Side-chain replacements in a nanobody against a Cache domain

The target was a Cache domain-containing protein from Bacillaceae. The site was a face of its β-sheet, together with a neighboring helix and the surrounding loops. All structures and outcomes here came from computation, and no affinity was measured.

Target sequence: MDREHHQQLLNDFLQSNPEIEAVWSNHLDGTFVYSNPPAGLINAKARPWFIEASKGRTYVSDPYTSALTKRPCITISSPIYDHDRIVGVISVDLSMEMNE

Starting nanobody (VHH) sequence: QVQLVESGGGLVQAGGSLRLSCAASGFTGDPIVMWWYRQAPGKEREWVAAINAGDGTPWYADSVKGRFTISRDNAKNTVYLQMNSLKPEDTAVYYCNVLQWIGPTGLSRYWGQGTQVTVSA

This is the structural model for those sequences.
Amino acid sequence: MDREHHQQLLNDFLQSNPEIEAVWSNHLDGTFVYSNPPAGLINAKARPWFIEASKGRTYVSDPYTSALTKRPCITISSPIYDHDRIVGVISVDLSMEMNE
Amino acid sequence: QVQLVESGGGLVQAGGSLRLSCAASGFTGDPIVMWWYRQAPGKEREWVAAINAGDGTPWYADSVKGRFTISRDNAKNTVYLQMNSLKPEDTAVYYCNVLQWIGPTGLSRYWGQGTQVTVSA
């Protein structure tokens, strides 16, 4: 879970997917590896998206108004695996409206 | 490869009903979210309804709440949109969309070609 490696992968992911408004990753202790835009939250361990993803499930939030874009969006979180072990969580905020 | 085919569109008078279907095939994994969007002439494409493919929770845009119902046939990867109490402002091409996780850091969205719904006064 290297920050520079995640920075490269997650920024490439954001660049390739215009409907994604934010992308971030967490260690299993809830601290952030990388976030774009930068996270205001220090630790995610109490957040539902982190809890569910750290158990091996894909989490999908109810739609909410993005504080960033003022448009409807959802949060999707998924476990990060090293072989068959969960080692972290990856998350995105996805716009429900078409960008471009 | 993934293919989405919408059907069920047509011409209907205001107050009428239509049921749209979206048949999805060629998936290599499970979908995350399945959507209906619409685009009226001269307007941007807008989301209408969505369904969580995992637990079946539906969501609706304010403009269609109480009139439209999204549902899914678990066995067929088919998504439906039941449209009741149709209004002329519902006239649009309706598109199905599927979001799928395709790897550790990959999301893909798949679109159909659309089906025309025309609601006359």

Residues are numbered sequentially along each chain, not by an antibody scheme. Replaced residues always belong to the nanobody, and the partners they touch belong to the target. Each mutant was made from the baseline, the best design so far, and compared with it. The starting design was the first baseline.

The first mutant combined Asn52→Asp in CDR2 with Trp101→Thr and Leu107→Ala in CDR3. Binding-wise, it was predicted to be severely impaired. Trp101 had rested on Ser78 and Leu107 on Phe13 and Ile20, while Asn52 had grazed Val60. The mutant could not be placed reliably on the target, perhaps because so much nonpolar surface was removed at once.

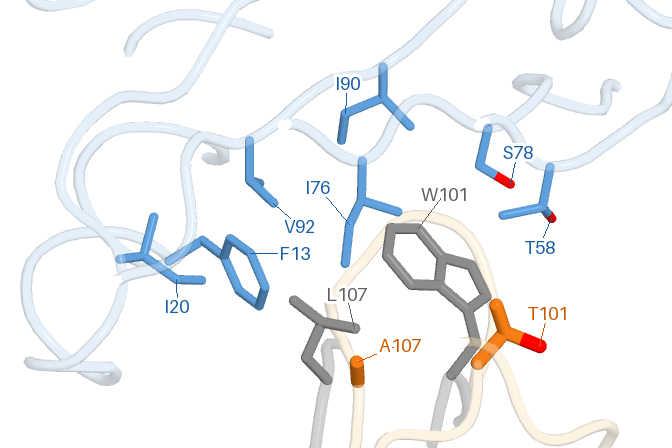
Leu107→Ala and Trp101→Thr near target Phe13, Ile20 and Ser78, with old side chains gray, new ones orange and target residues blue. These views use one predicted model apiece and draw its polar contacts as dashes; some don't hold up in repeat predictions, and the text doesn't count them.

The effect of Trp35→Asn in CDR1, with Thr105→Val and Leu107→Ile in CDR3, on predicted binding was detrimental. Val105 added Leu9 and Leu10 to its Ile90 contact, and Ile107 kept Phe13 while trading Ile20 for Val92. However, small, polar Asn35 only brushed Met96, where tryptophan had covered both Ile74 and Met96. Framework Tyr37 also lost its hydrogen bond to the target's Met96 backbone. These losses may have outweighed the gains.

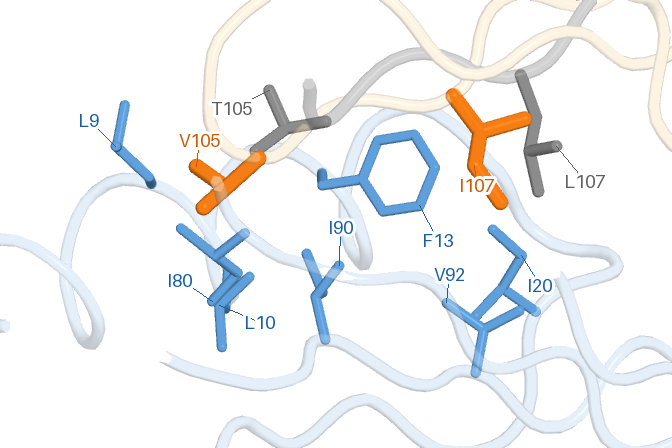
Thr105→Val and Leu107→Ile near target Leu9, Leu10, Phe13 and Ile90.

Next, Gly106→Ala in CDR3 was examined. Predicted binding was essentially unaffected by it. Both residues merely skimmed Phe13, so the added methyl group apparently found little to do.

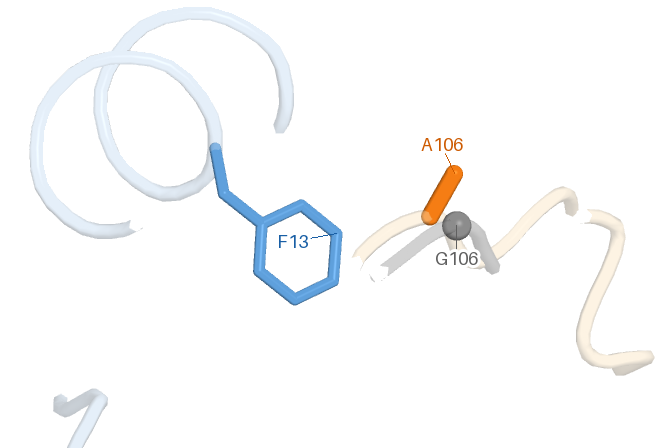
Gly106→Ala beside target Phe13.

The variant with Val33→Gln in CDR1 and Leu107→Ile and Arg109→Lys in CDR3 was predicted to bind less well. Gln33 still lay against Val60, though an amide is a poorer match for a nonpolar partner. Ile107 kept Phe13 but lost Ile20, and Lys109 hardly reached Glu19, against which arginine had packed. Any of these could have contributed.

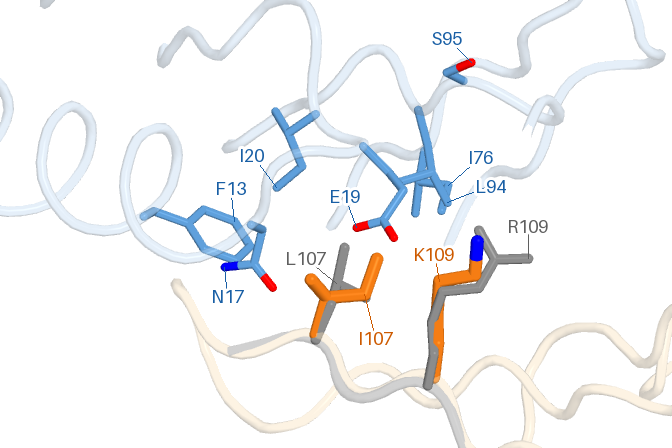
Leu107→Ile and Arg109→Lys near target Phe13, Glu19 and Ile20.

The computed effect of Ile32→Glu in CDR1, Ala50→Thr in CDR2 and Leu99→Phe in CDR3 was unfavorable. Phe99 reached beyond Leu94 to Ile76 and Val92, and position 50 stayed marginal to Met96. But Glu32 left Ile76 for Thr58, and the nanobody's Trp35 stopped packing on Met96. A charge beside this hydrophobic patch may have cost more than the ring supplied.

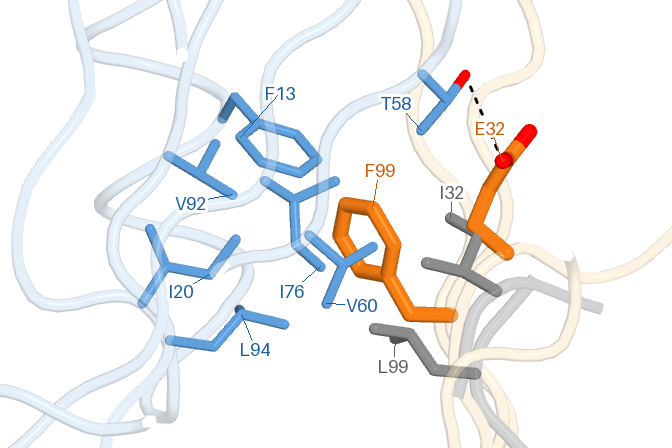
Leu99→Phe and Ile32→Glu near target Thr58, Ile76, Val92 and Leu94.

Leu107→Ala was then examined alone. It left predicted binding about the same. Alanine gave up leucine's packing on Phe13 and Ile20, but elsewhere in CDR3, Trp101 gained a hydrogen bond to Ser78 and contact with Val92, and Pro104 settled on Ile90. The loop appeared to compensate, so this replacement alone did not account for the first mutant's result.

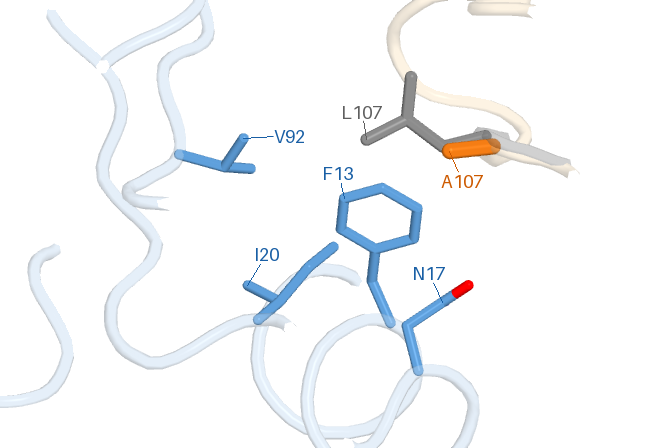
Leu107→Ala near target Phe13, Asn17 and Ile20.

Binding-wise, the variant with Asn52→Ile in CDR2 and Leu99→Gln and Gly106→Ser in CDR3 was modelled as impaired. Ile52 pressed more closely on Val60, and Ser106 still only grazed Phe13. Gln99 kept the Leu94 contact but brought a polar group to a hydrophobic surface. That was a plausible cost, although no lost contact explained the decline.

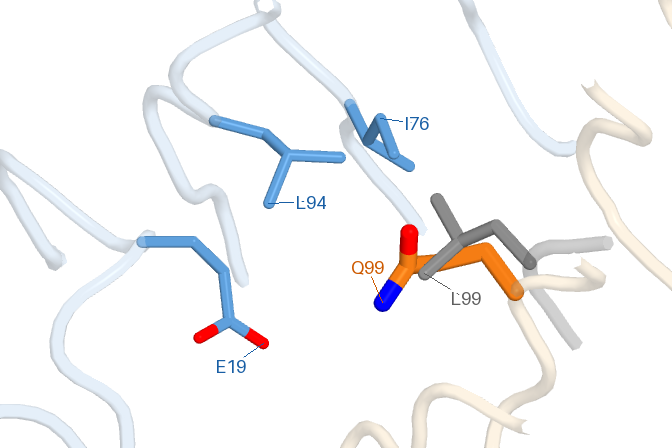
Leu99→Gln near target Ile76 and Leu94.

The effect of Ala50→Ser and Thr57→Pro in CDR2, with Trp101→Ile, was predicted to be detrimental. No dependable binding arrangement emerged. The CDR2 residues had made only slight contact with Met96 and Asp62, whereas Trp101 had packed on Ser78. Losing its ring again was one possible cause, and proline's constraint on the backbone was another.

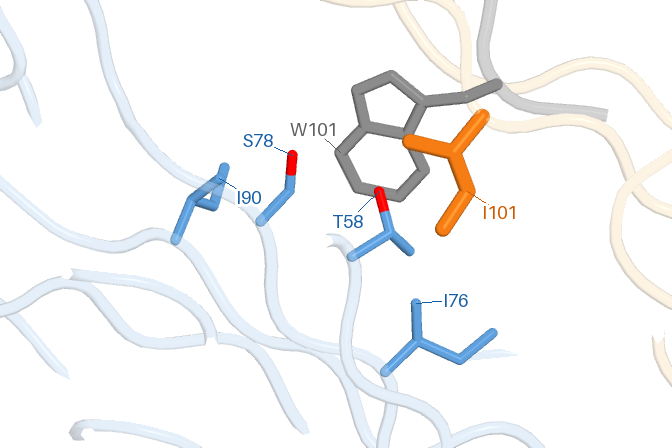
Trp101→Ile near target Ile76, Ser78 and Ile90, with the mutant laid onto the earlier design's pose.

Thr57→Lys was examined next, and predicted binding hardly changed. Threonine had scarcely reached Asp62, while lysine formed a salt bridge with it. Such pairs often yield little on a protein surface, where water already stabilizes both charges.

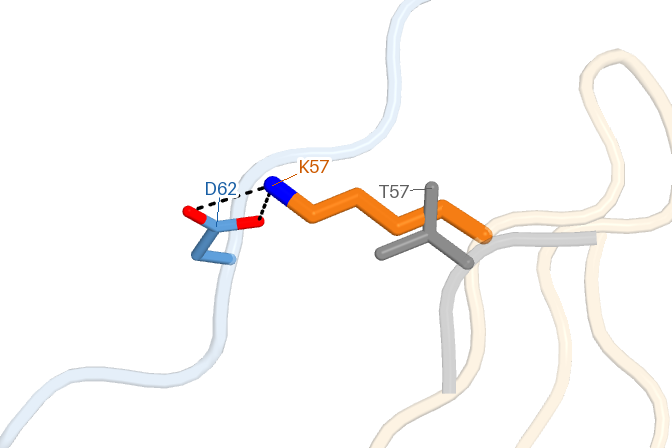
Thr57→Lys beside target Asp62.

The Asn52→Met variant was expected to bind about as well as the baseline. In place of a faint Val60 contact, methionine packed on Pro63, Ile74 and Met96, and the nanobody shifted. Its Trp35, Tyr37 and Arg45 gained hydrogen bonds to the target's C-terminal backbone, but the bonds from Tyr37 to target Met96 and from Trp59 to target Asp62 disappeared. The exchange seemed roughly even.

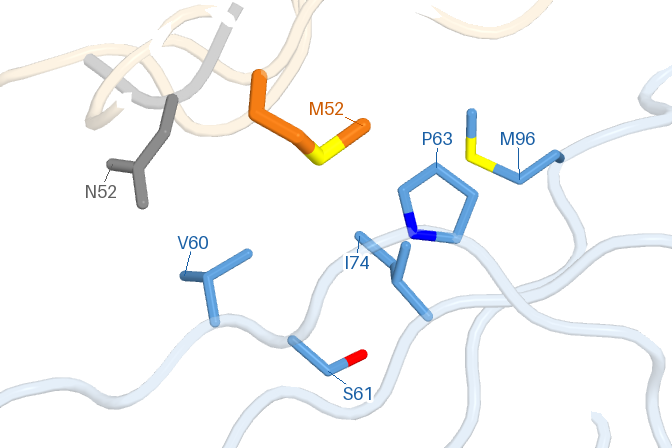
Asn52→Met near target Val60, Pro63, Ile74 and Met96.

The modelled effect of Asn52→Gly, Thr57→Val and Arg109→Lys on binding was detrimental. The old residues had brushed Val60 and Asp62 and packed on Glu19, respectively. The mutant's placement was too uncertain to read new contacts, leaving the cause unresolved.

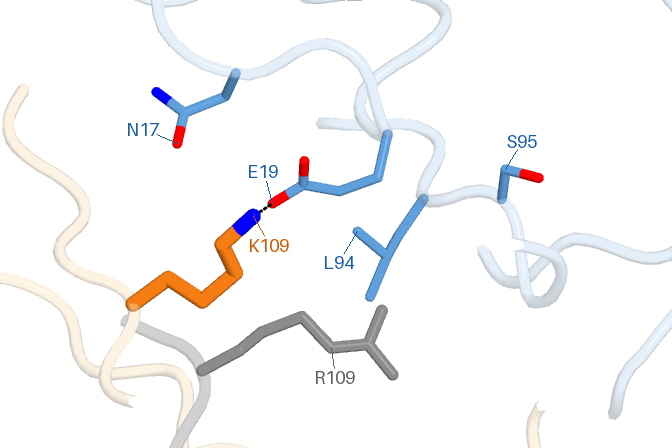
Arg109→Lys near target Asn17, Glu19 and Leu94.

Then Ile32→Val in CDR1 was examined with Gly103→Ala and Pro104→Leu in CDR3. Predicted binding was enhanced by them. Val32 preserved the Ile76 contact, Ala103 came lightly against Phe13 and Ile90 where glycine had no steady partner, and Leu104 packed on Ile90, which proline had only grazed. The nanobody's Trp101 also gained Ile90 and Val92. Fuller nonpolar coverage probably helped, though no single replacement could be credited. All three were carried into the new baseline.

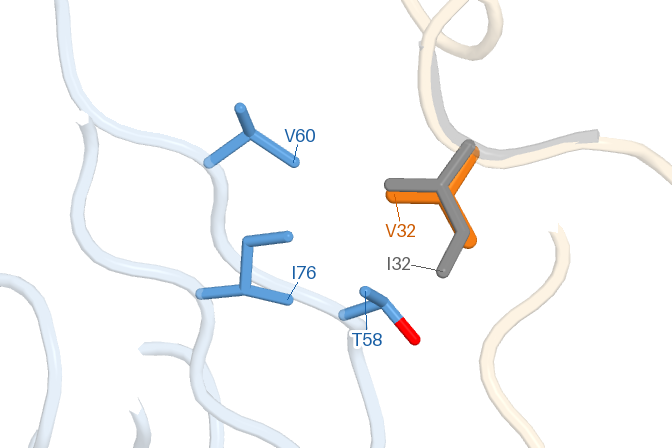
Ile32→Val near target Thr58, Val60 and Ile76.

Binding-wise, the Asn52→Leu, Thr105→Met and Leu107→Gln variant was predicted to be greatly impaired, and it had no trustworthy pose. In the baseline, Thr105 lacked a steady partner, and Asn52 and Leu107 made only light contacts, the latter around Phe13 and Ile20. Those contacts did not explain so large a drop.

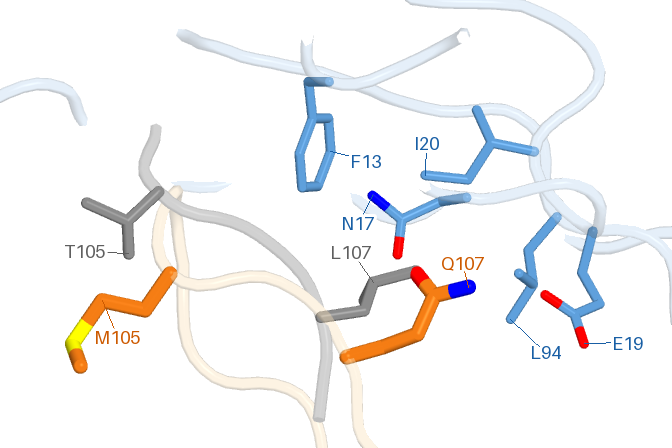
Leu107→Gln and Thr105→Met near target Phe13, Ile20 and Leu94.

The effect of Val32→Tyr, Thr105→Trp and Gly106→Phe on computed binding was unfavorable. Tyr32 hydrogen-bonded to Thr58 but abandoned Ile76, and Phe106 still barely met Phe13. Trp105 gained His6, Leu9, Leu10 and Ile90, while its neighbors Leu104 and Trp101 lost their packing on target Ile90 and Val92, respectively. The bulky rings seemed to displace existing contacts as they made their own.

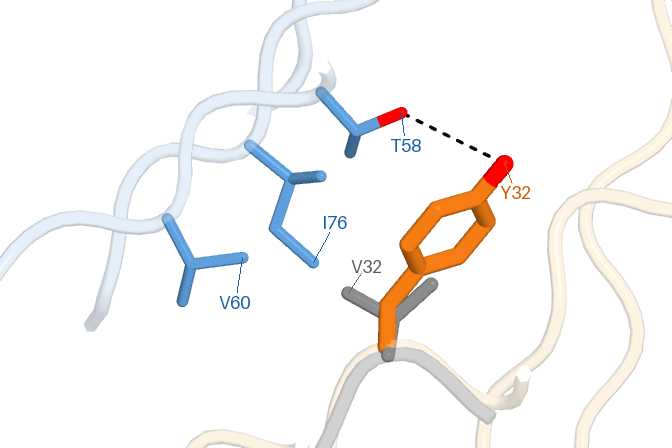
Val32→Tyr near target Thr58, Val60 and Ile76.

Gln100→Glu in CDR3 was examined next. Predicted binding was largely unaffected. Neither side chain held a steady contact with the target, so the new charge had no evident partner, and a few contacts gained elsewhere made little difference.

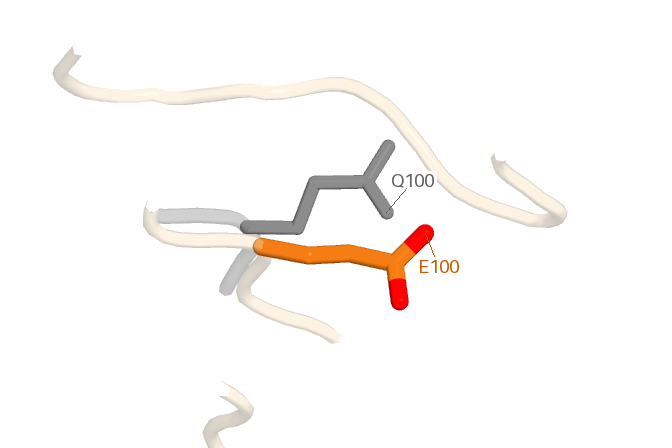
Gln100→Glu, with no target residue near enough to be drawn.

The Trp35→Tyr, Leu107→Ala and Arg109→Ile variant was predicted to bind better. The nanobody shifted, with Tyr35 on Leu94 instead of Ile74 and Met96. Ala107 packed on Phe13 and Ile109 on Glu19 and Ile20, where the longer residues had made only glancing contacts in the baseline. The nanobody's Leu99 and Ile102 gained target Ile76, although its Trp101 lost Ile90 and Val92. Shorter nonpolar side chains may have let CDR3 sit closer. This mutant became the baseline.

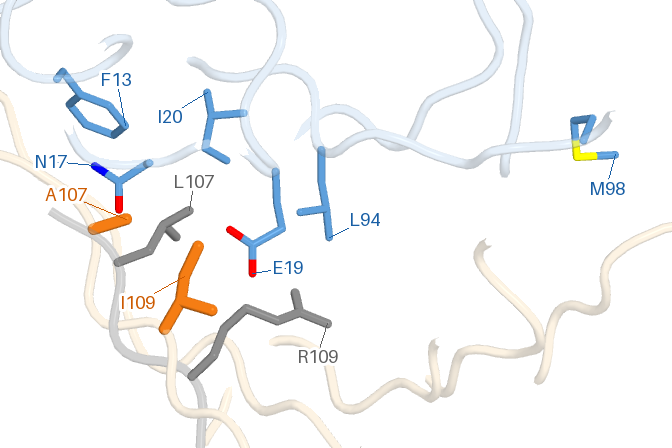
Arg109→Ile and Leu107→Ala near target Phe13, Glu19 and Ile20.

The predicted effect of Ala50→Val, Gly106→Ile and Ala107→Asn was strongly detrimental. Val50 found Ile74, but positions 106 and 107 both lost touch with Phe13, and the nanobody's Ile102 came away from target Ser77 and Ser78. A branched residue replacing flexible glycine, next to a new polar group, may have unsettled CDR3.

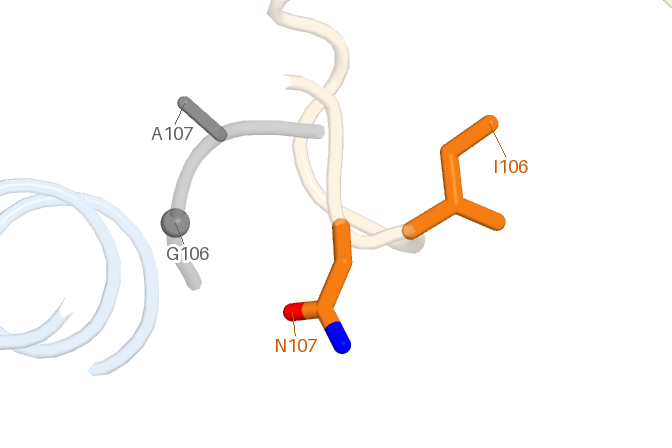
Ala107→Asn and Gly106→Ile, with the old nanobody laid onto the new pose and no target residue close enough to be drawn.

Tyr35→Trp, a return to the original residue, was then examined. Predicted binding was enhanced by it. Tryptophan kept tyrosine's Leu94 contact, added packing on Met96 and hydrogen-bonded to that residue's backbone. Framework Trp47 also gained target Pro63 and Glu97. The larger indole ring, with its NH donor, appeared to suit this spot better. The replacement was kept, and it implied that the previous gain had come from the changes at positions 107 and 109.

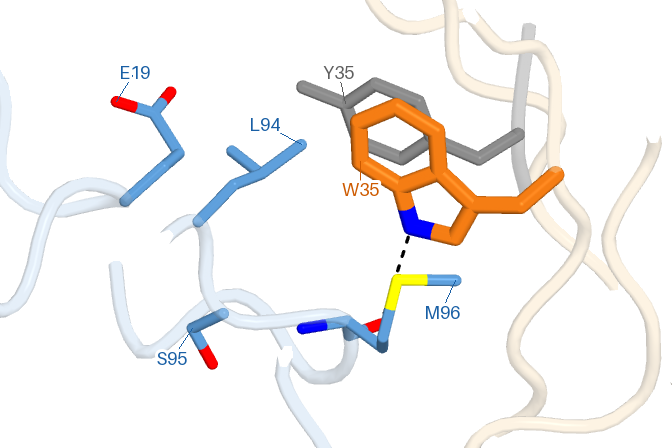
Tyr35→Trp near target Leu94, Ser95 and Met96.

That last mutant was the best design overall, with a confidently modelled interface and far better predicted binding than the start. It carried Ile32→Val, Gly103→Ala, Pro104→Leu, Leu107→Ala and Arg109→Ile.

Final sequence: QVQLVESGGGLVQAGGSLRLSCAASGFTGDPVVMWWYRQAPGKEREWVAAINAGDGTPWYADSVKGRFTISRDNAKNTVYLQMNSLKPEDTAVYYCNVLQWIALTGASIYWGQGTQVTVSA

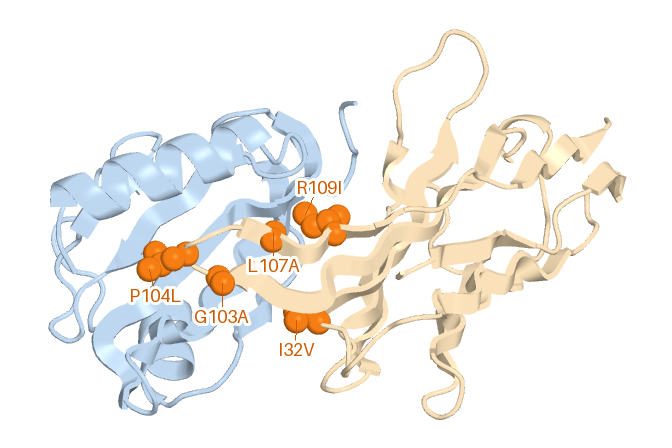
The final complex, with the target pale blue, the nanobody pale orange and side chains that differ from the start as orange spheres.

For this target, the predictions favored a broad nonpolar surface supported by a few polar links. The nanobody's Trp35 covered target Leu94 and Met96, and its Trp59 lay over Asp62, Pro63 and Ile74. Framework Tyr37, Arg45, Trp47 and Trp111 held the target's Met96 to Met98 stretch, partly through backbone hydrogen bonds, while framework Glu44 paired with target Arg71. Aliphatic side chains served elsewhere: Val32, Leu99 and Ile102 around target Ile76, Leu104 against His6 and Ile80, small Ala107 against Phe13, and Ile109 against Glu19 and Ile20.

The predictions gave little reward for extra charge at nanobody positions 57 and 100. They argued for keeping tryptophan at 35 and, less certainly, against replacing Trp101, putting polar groups at 32, 99 or 107, or adding bulk at 105 and 106, since those changes were seen only in combinations. New contacts were favored when they added up to better coverage of the target's hydrophobic face, and a longer reach alone was not enough.